The target was 7,8-dihydroneopterin aldolase from Candidatus Kaiserbacteria.

Target sequence: MDKVFVEQLKLQGKHGIHAHERASEQEFLIDIEVEFDTRVAAKSDDIADTVDYRKFCEIARDAVEGNSFYLIEKLGDTIALKILEDTRIARVEVVIRKPAALESGVAGVKIIRTQE

Starting nanobody (VHH), numbered sequentially along the chain: EVQLVESGGGLVQPGGSLTLSCAASGSISRYTVMAWYRQAPGKKRELVAGINRRGASNYMDSVKGRFTISRDNAKNSVYLQMNSLRAEDTAVYYCAAINYTPGDFDYYWGQGTLVTVSS

A model of the two together, with the target as the first chain:
Amino acid sequence: MDKVFVEQLKLQGKHGIHAHERASEQEFLIDIEVEFDTRVAAKSDDIADTVDYRKFCEIARDAVEGNSFYLIEKLGDTIALKILEDTRIARVEVVIRKPAALESGVAGVKIIRTQE
Amino acid sequence: EVQLVESGGGLVQPGGSLTLSCAASGSISRYTVMAWYRQAPGKKRELVAGINRRGASNYMDSVKGRFTISRDNAKNSVYLQMNSLRAEDTAVYYCAAINYTPGDFDYYWGQGTLVTVSS
Repeated sequence: MDKVFVEQLKLQGKHGIHAHERASEQEFLIDIEVEFDTRVAAKSDDIADTVDYRKFCEIARDAVEGNSFYLIEKLGDTIALKILEDTRIARVEVVIRKPAALESGVAGVKIIRTQE
Repeated sequence: EVQLVESGGGLVQPGGSLTLSCAASGSISRYTVMAWYRQAPGKKRELVAGINRRGASNYMDSVKGRFTISRDNAKNSVYLQMNSLRAEDTAVYYCAAINYTPGDFDYYWGQGTLVTVSS
């Protein structure tokens, strides 16, 4: 299935269980990928027939900046379910990375949701 | 096989209201999006509103605030409440059930019901 995506969206937020994470911002790297049939938009060249990846960025920003979750699983679920309010989207994958969480390596989650 | 049966279309004056109903048979309502599409003379079929099993919905811009999609999963039914109808809402309205499977979409269509908004 065709995919529309945004990769390496950098946002500042206060998500985590530790006191310092809740008190000050840290960077989150977010990838968003949706499965969406692009054939109608490709034929019509009409923005109404496609999904706007700028909307994905807006949704992610609102979720990261407007909340302070303990778990990035909840952050990812929140973003994914908001994106799926567009019923034309079959499936969404949200990857959230916390680059500063570990001394070595990058911790994160991959959240996958579908229309239910 | 899924079967969709629309009802509720008719002639209405500008500013009036209609409720469209669509009853689905089979198991489609447990796993899919239900939607209303419309096709006016000389135009392509366009999505009016969609609703998923959780009740999350989306609308085309021109109907926001005037139309409401709702769903009764127990009855395998979807409804479109159309208020403040305008002449440009005149179209054949189609109920659709959409299965999303990994890598594909399956669409099921009703026969359509005509809505005419005229003085």

Every structure and every effect on binding described here was predicted by computation, and none was measured.

## Round 1: G50Q

The mutation G50Q added a side chain to a glycine in the binder's CDR2 that only grazed target T87. Predicted binding was sharply reduced, and the starting sequence remained the working design. The variant could not be placed on the target with confidence, so there were no new contacts to interpret. Glycine often occupies sites with no room to spare, and glutamine may have been too large for this one.

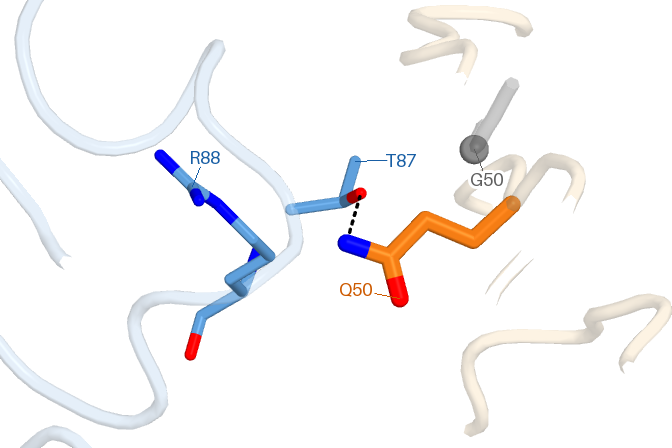
G50Q near target T87 and R88, with the old residue in gray, the new one in orange and target residues in blue. Here and below, any dashes link polar atoms that lie close in one sampled model; the discussion ignores those that don't recur across predictions.

## Round 2: V33L

In CDR1, V33 rested against target T87 and Q115, and V33L lengthened it by one carbon. By the model, this variant was far less likely to bind, so valine stayed. No reliable bound arrangement emerged. Both side chains are hydrophobic, which suggests that the compact shape of valine mattered here.

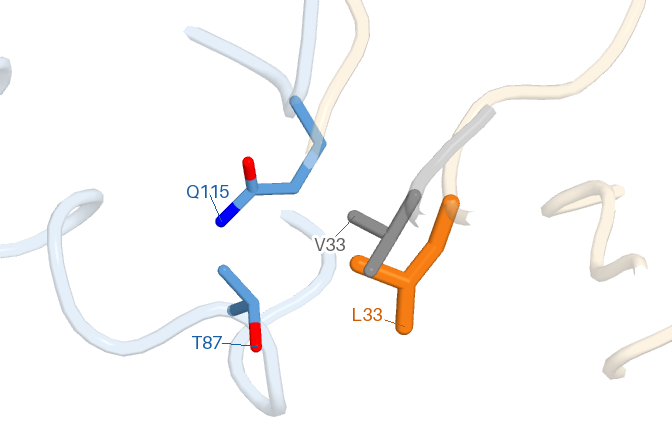
V33L beside target T87 and Q115.

## Round 3: F105W

F105W enlarged a CDR3 ring that lay against target M1 and D37. Predicted binding was essentially unchanged, and the working design kept phenylalanine. Tryptophan preserved those contacts and also reached target F36 and A90. Covering more of this patch apparently offered no net benefit.

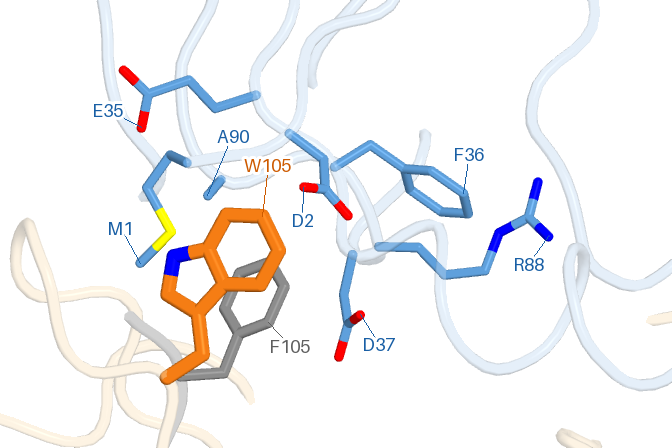
F105W among target M1, D2, E35, F36, D37, R88 and A90.

## Round 4: G50T

G50T put a short, branched side chain on the binder glycine that brushed target T87. The result was a large reduction in predicted binding, and the mutation was dropped. As with glutamine, the model found no convincing complex. Side chains of different shapes had now fared alike, consistent with a position that needed the small size or backbone freedom of glycine.

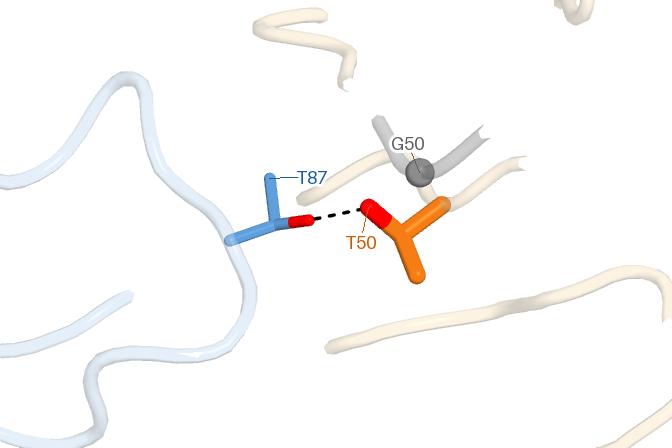
G50T next to target T87.

## Round 5: V33D and S57D

Two aspartates entered the binder together. V33D replaced the valine lying on target T87 and Q115, and S57D replaced a CDR2 serine in faint contact with target E85. The pair made the nanobody much less likely to bind, by the model, and neither was kept.

The variant had no dependable pose. Burying a charge at position 33 could have been costly, as could bringing an acid near target E85, but the two effects could not be separated.

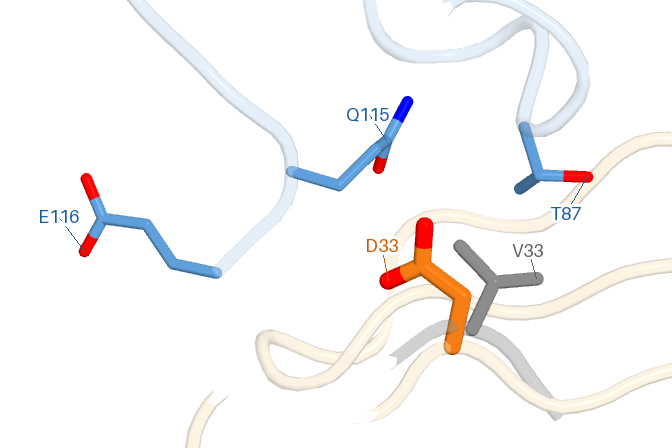
V33D with target T87, Q115 and E116, the variant overlaid on the earlier design's pose.

## Round 6: Y31L and R53Y

Y31L changed a CDR1 residue with no consistent target contact. R53Y changed a CDR2 residue that leaned on the target's C-terminal E116 and shared a backbone-to-backbone hydrogen bond with it. Predicted binding was improved, and the double mutant became the working design.

Y53 kept both the hydrogen bond and the packing, while binder L31 and N52 now also pressed against target E116. A closer fit around the end of the target chain may explain the gain, although neither mutation was tested alone.

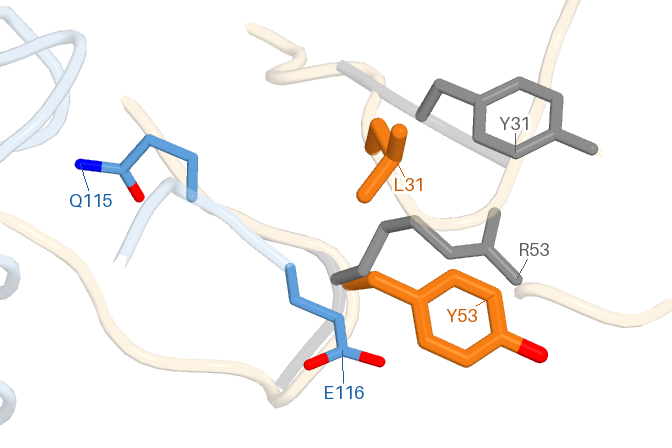
R53Y and Y31L around target Q115 and E116.

## Round 7: Y100D

Y100D removed a CDR3 tyrosine that hydrogen-bonded to the backbone of target T87 and lay against target A90 and Q115. Predicted binding fell steeply, so Y100 was retained. The model could no longer settle on a bound position. Aspartate has neither the reach nor the broad ring of tyrosine, and it probably could not bridge these parts of the target.

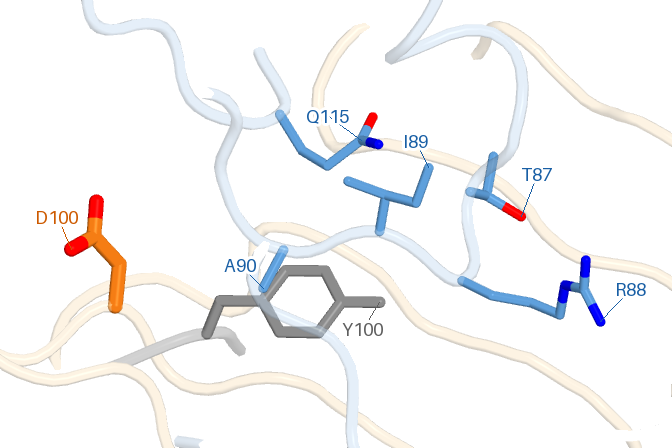
Y100D with target T87, R88, I89, A90 and Q115.

## Round 8: F105A

In the working design, F105 contacted target M1, D37 and A90, and F105A cut it back to a methyl group. The model rated this variant more likely to bind, and the mutation was carried forward.

A105 only skimmed target M1, but hydrogen bonds appeared elsewhere in CDR3: between Y100 and the backbone of target R88, and between the backbones of G103 and target M1. Removing the ring may have let the loop settle into a better position. Together with round 3, this suggested that aromatic bulk at 105 was dispensable.

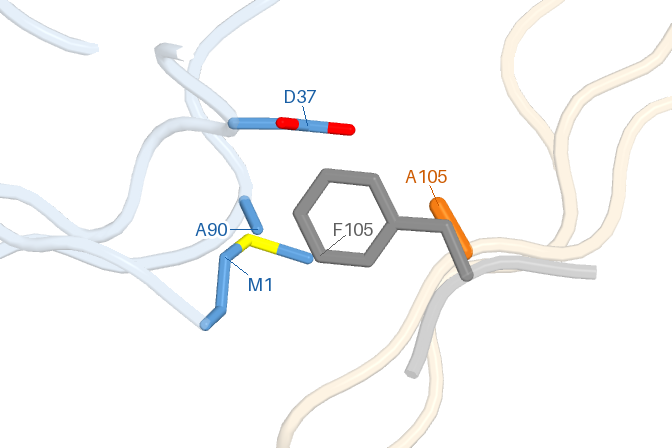
F105A near target M1, D37 and A90.

## Round 9: R30L

R30 in CDR1 formed a salt bridge with target E116, and R30L exchanged it for an uncharged side chain. Predicted binding was reduced, and arginine stayed.

L30 found no lasting partner on the target. Binder R54 lost its packing and backbone hydrogen bond with target E116 and bonded to the backbone of target T114 instead, while binder T32 came against target Q115 and E116. The positive charge may have helped hold the target's tail in its earlier position.

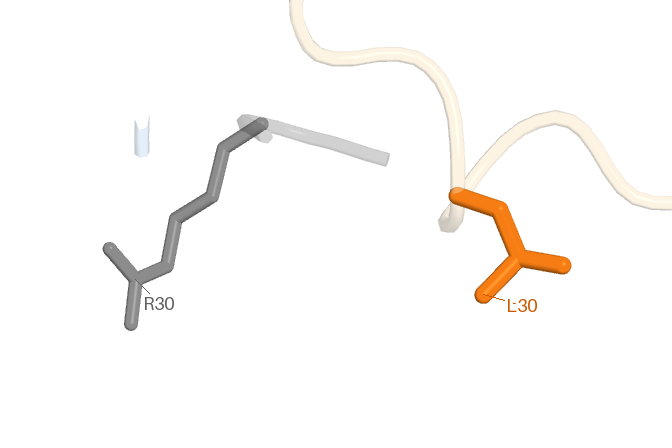
R30L, with the old binder overlaid on the new pose and no target residue close enough to draw.

## Round 10: Y53H and A105I

Y53H altered the binder ring resting on target E116, and A105I enlarged the alanine at the edge of target M1. With both in place, binding was less likely by the model, and the working design stood.

H53 made only glancing contact with target Q115 and E116. I105 packed against target M1, but the backbone bond from binder G103 to that residue disappeared. Binder R54 and T32 rearranged their contacts as in round 9. A looser hold on the tail, renewed bulk at 105, or both could have been responsible.

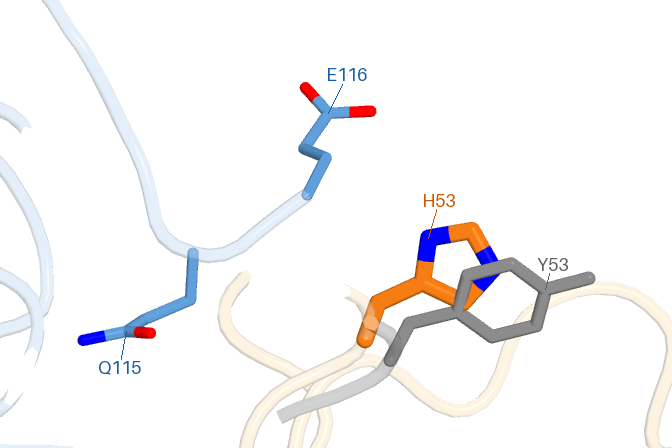
Y53H beside target Q115 and E116.

## Round 11: N58D and G103Y

N58D placed a charge on a CDR2 residue that sat against target D86 and hydrogen-bonded to the backbone and side chain of target T87. G103Y replaced the CDR3 glycine whose backbone paired with that of target M1. The combination reduced predicted binding and was set aside.

D58 still touched target D86 and T87, but it lost the bond to the T87 backbone and brought its negative charge near that of D86. Y103 scarcely reached target M1. Elsewhere, binder N52 packed against target Q115, and binder D104 formed a salt bridge with target R39 while approaching the like-charged target D37. Repulsion and lost backbone bonds were both plausible causes.

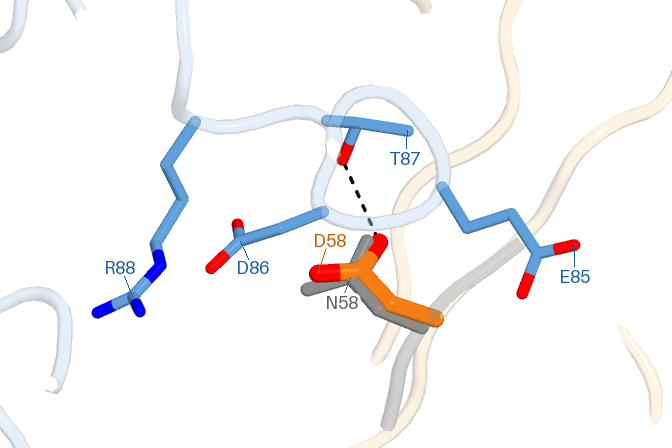
N58D in the double mutant, with target E85, D86, T87 and R88.

## Round 12: N58D

N58D was next made alone, again replacing the amide that contacted target D86 and hydrogen-bonded to target T87. Predicted binding was reduced here too, and asparagine was kept.

This time D58 preserved the hydrogen bonds to T87 and packed against both target residues, yet its carboxylate still lay near D86. Asparagine and aspartate are almost the same shape, so charge was the likeliest cause.

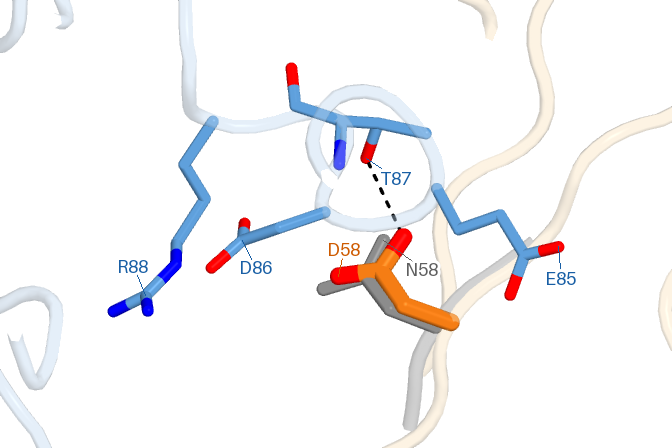
N58D alone, with target E85, D86, T87 and R88.

## Round 13: D104R

D104R reversed the charge of a CDR3 residue in marginal contact with target M1. It left predicted binding about where it had been and was not adopted. Arginine made similarly slight contact with M1, suggesting that this side chain lay too far out for its charge to matter much.

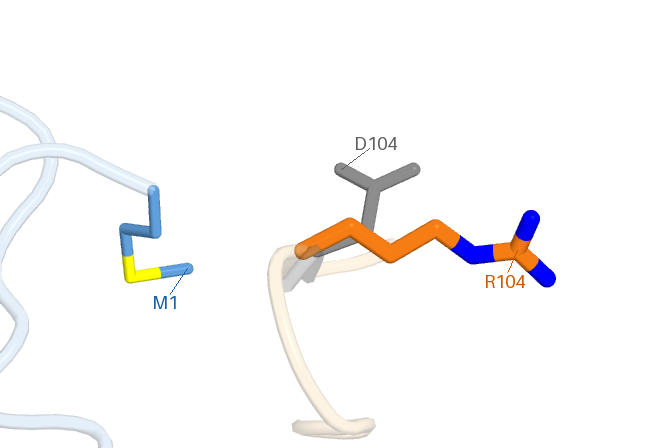
D104R near target M1.

## Round 14: Y53R and D104S

Y53R restored the original arginine in place of the tyrosine lying on target E116, while D104S neutralized the aspartate that grazed target M1. By the model, the variant was less likely to bind, and both mutations were discarded.

R53 still packed against E116, and S104 remained on the fringe of M1. However, binder R54 lost its packing on target E116, and binder G103 lost its backbone bond to target M1. The tolerance of position 104 in round 13 hinted that losing tyrosine mattered more, but serine could have had its own effect on the loop.

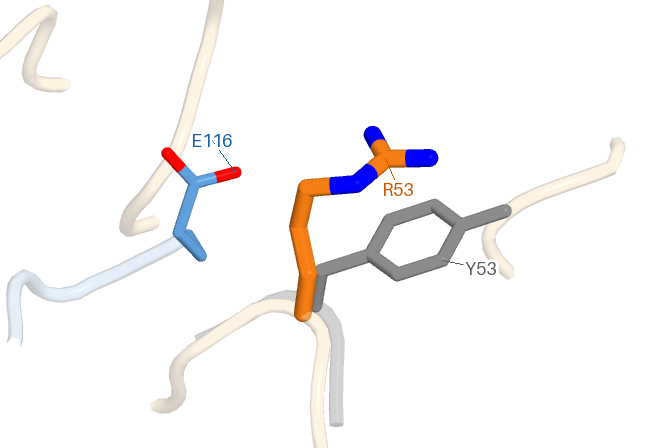
Y53R against target E116.

## Round 15: N52S

N52S shortened a CDR2 side chain that hydrogen-bonded to target Q115. A reduction in predicted binding followed, so N52 remained. Serine lost that bond and only brushed target T87, Q115 and E116. Its hydroxyl probably could not span the distance that the amide had covered.

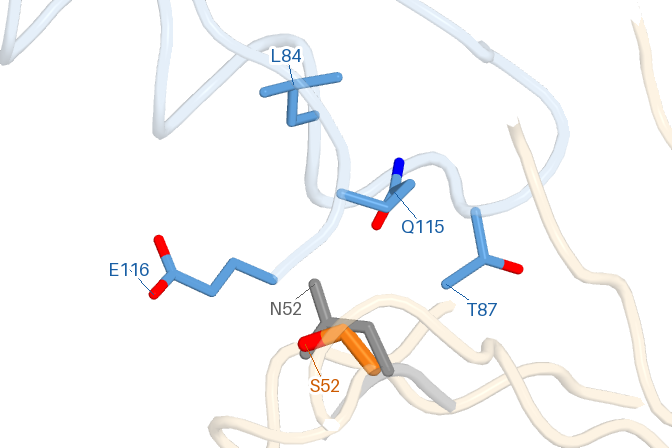
N52S among target L84, T87, Q115 and E116.

## Round 16: L31S

By this stage, L31 in CDR1 made only light contact with target Q115, and L31S made it small and polar. Predicted binding was improved, and the mutation joined the working design.

S31 touched Q115 just as lightly, so its own contacts did not explain the result. Binder N52, however, gained a hydrogen bond to the backbone of target E116, and the benefit may have come indirectly through the fit of CDR2.

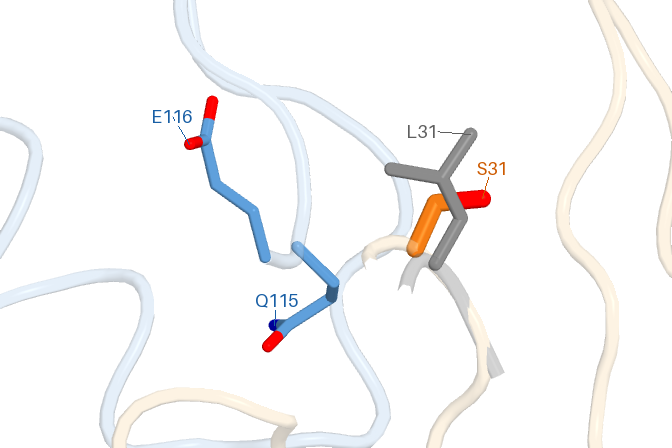
L31S near target Q115 and E116.

## The final design and what the predictions favored

The best-ranked variant differed from the start by Y31S, R53Y and F105A. Its predicted binding was greatly improved over that of the starting nanobody, and its interface was modelled with moderate confidence.

Final sequence: EVQLVESGGGLVQPGGSLTLSCAASGSISRSTVMAWYRQAPGKKRELVAGINYRGASNYMDSVKGRFTISRDNAKNSVYLQMNSLRAEDTAVYYCAAINYTPGDADYYWGQGTLVTVSS

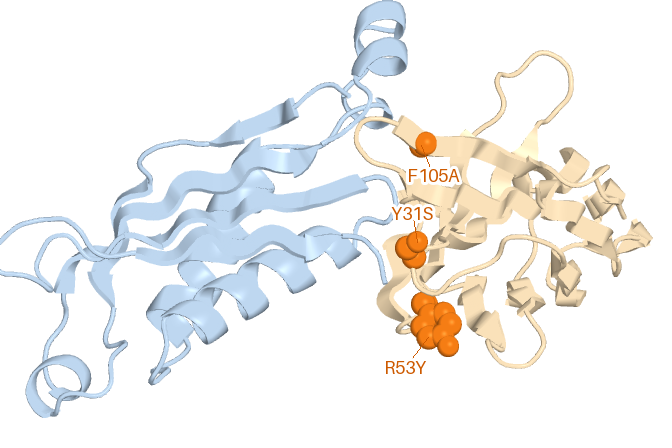
The whole final complex, with the target in pale blue, the binder in pale orange and side chains that differ from the start as orange spheres.

The predictions favored a binder that held both the target loop around T87 and the tail at Q115 and E116. At the center, they preferred glycine at binder position 50, a compact valine at 33, and a tyrosine at 100 that combined ring packing with hydrogen bonding. Neutral amides suited binder positions 52 and 58, facing target Q115 and T87 respectively. Around the tail, the best design combined an aromatic Y53, a positive R30 and a small, polar S31, with the backbones of binder Y53 and R54 bonded to target E116. Near target M1, alanine at binder position 105 was favored, possibly because it let the G103 backbone approach.

The predictions disfavored added bulk at binder positions 33 and 50, a shorter side chain at 52, aspartate at 100, leucine at 30, and a negative charge beside target D86. At positions 31 and 105, they favored the smallest side chains tried, each accompanied by new hydrogen bonding from other binder residues to the target's backbone.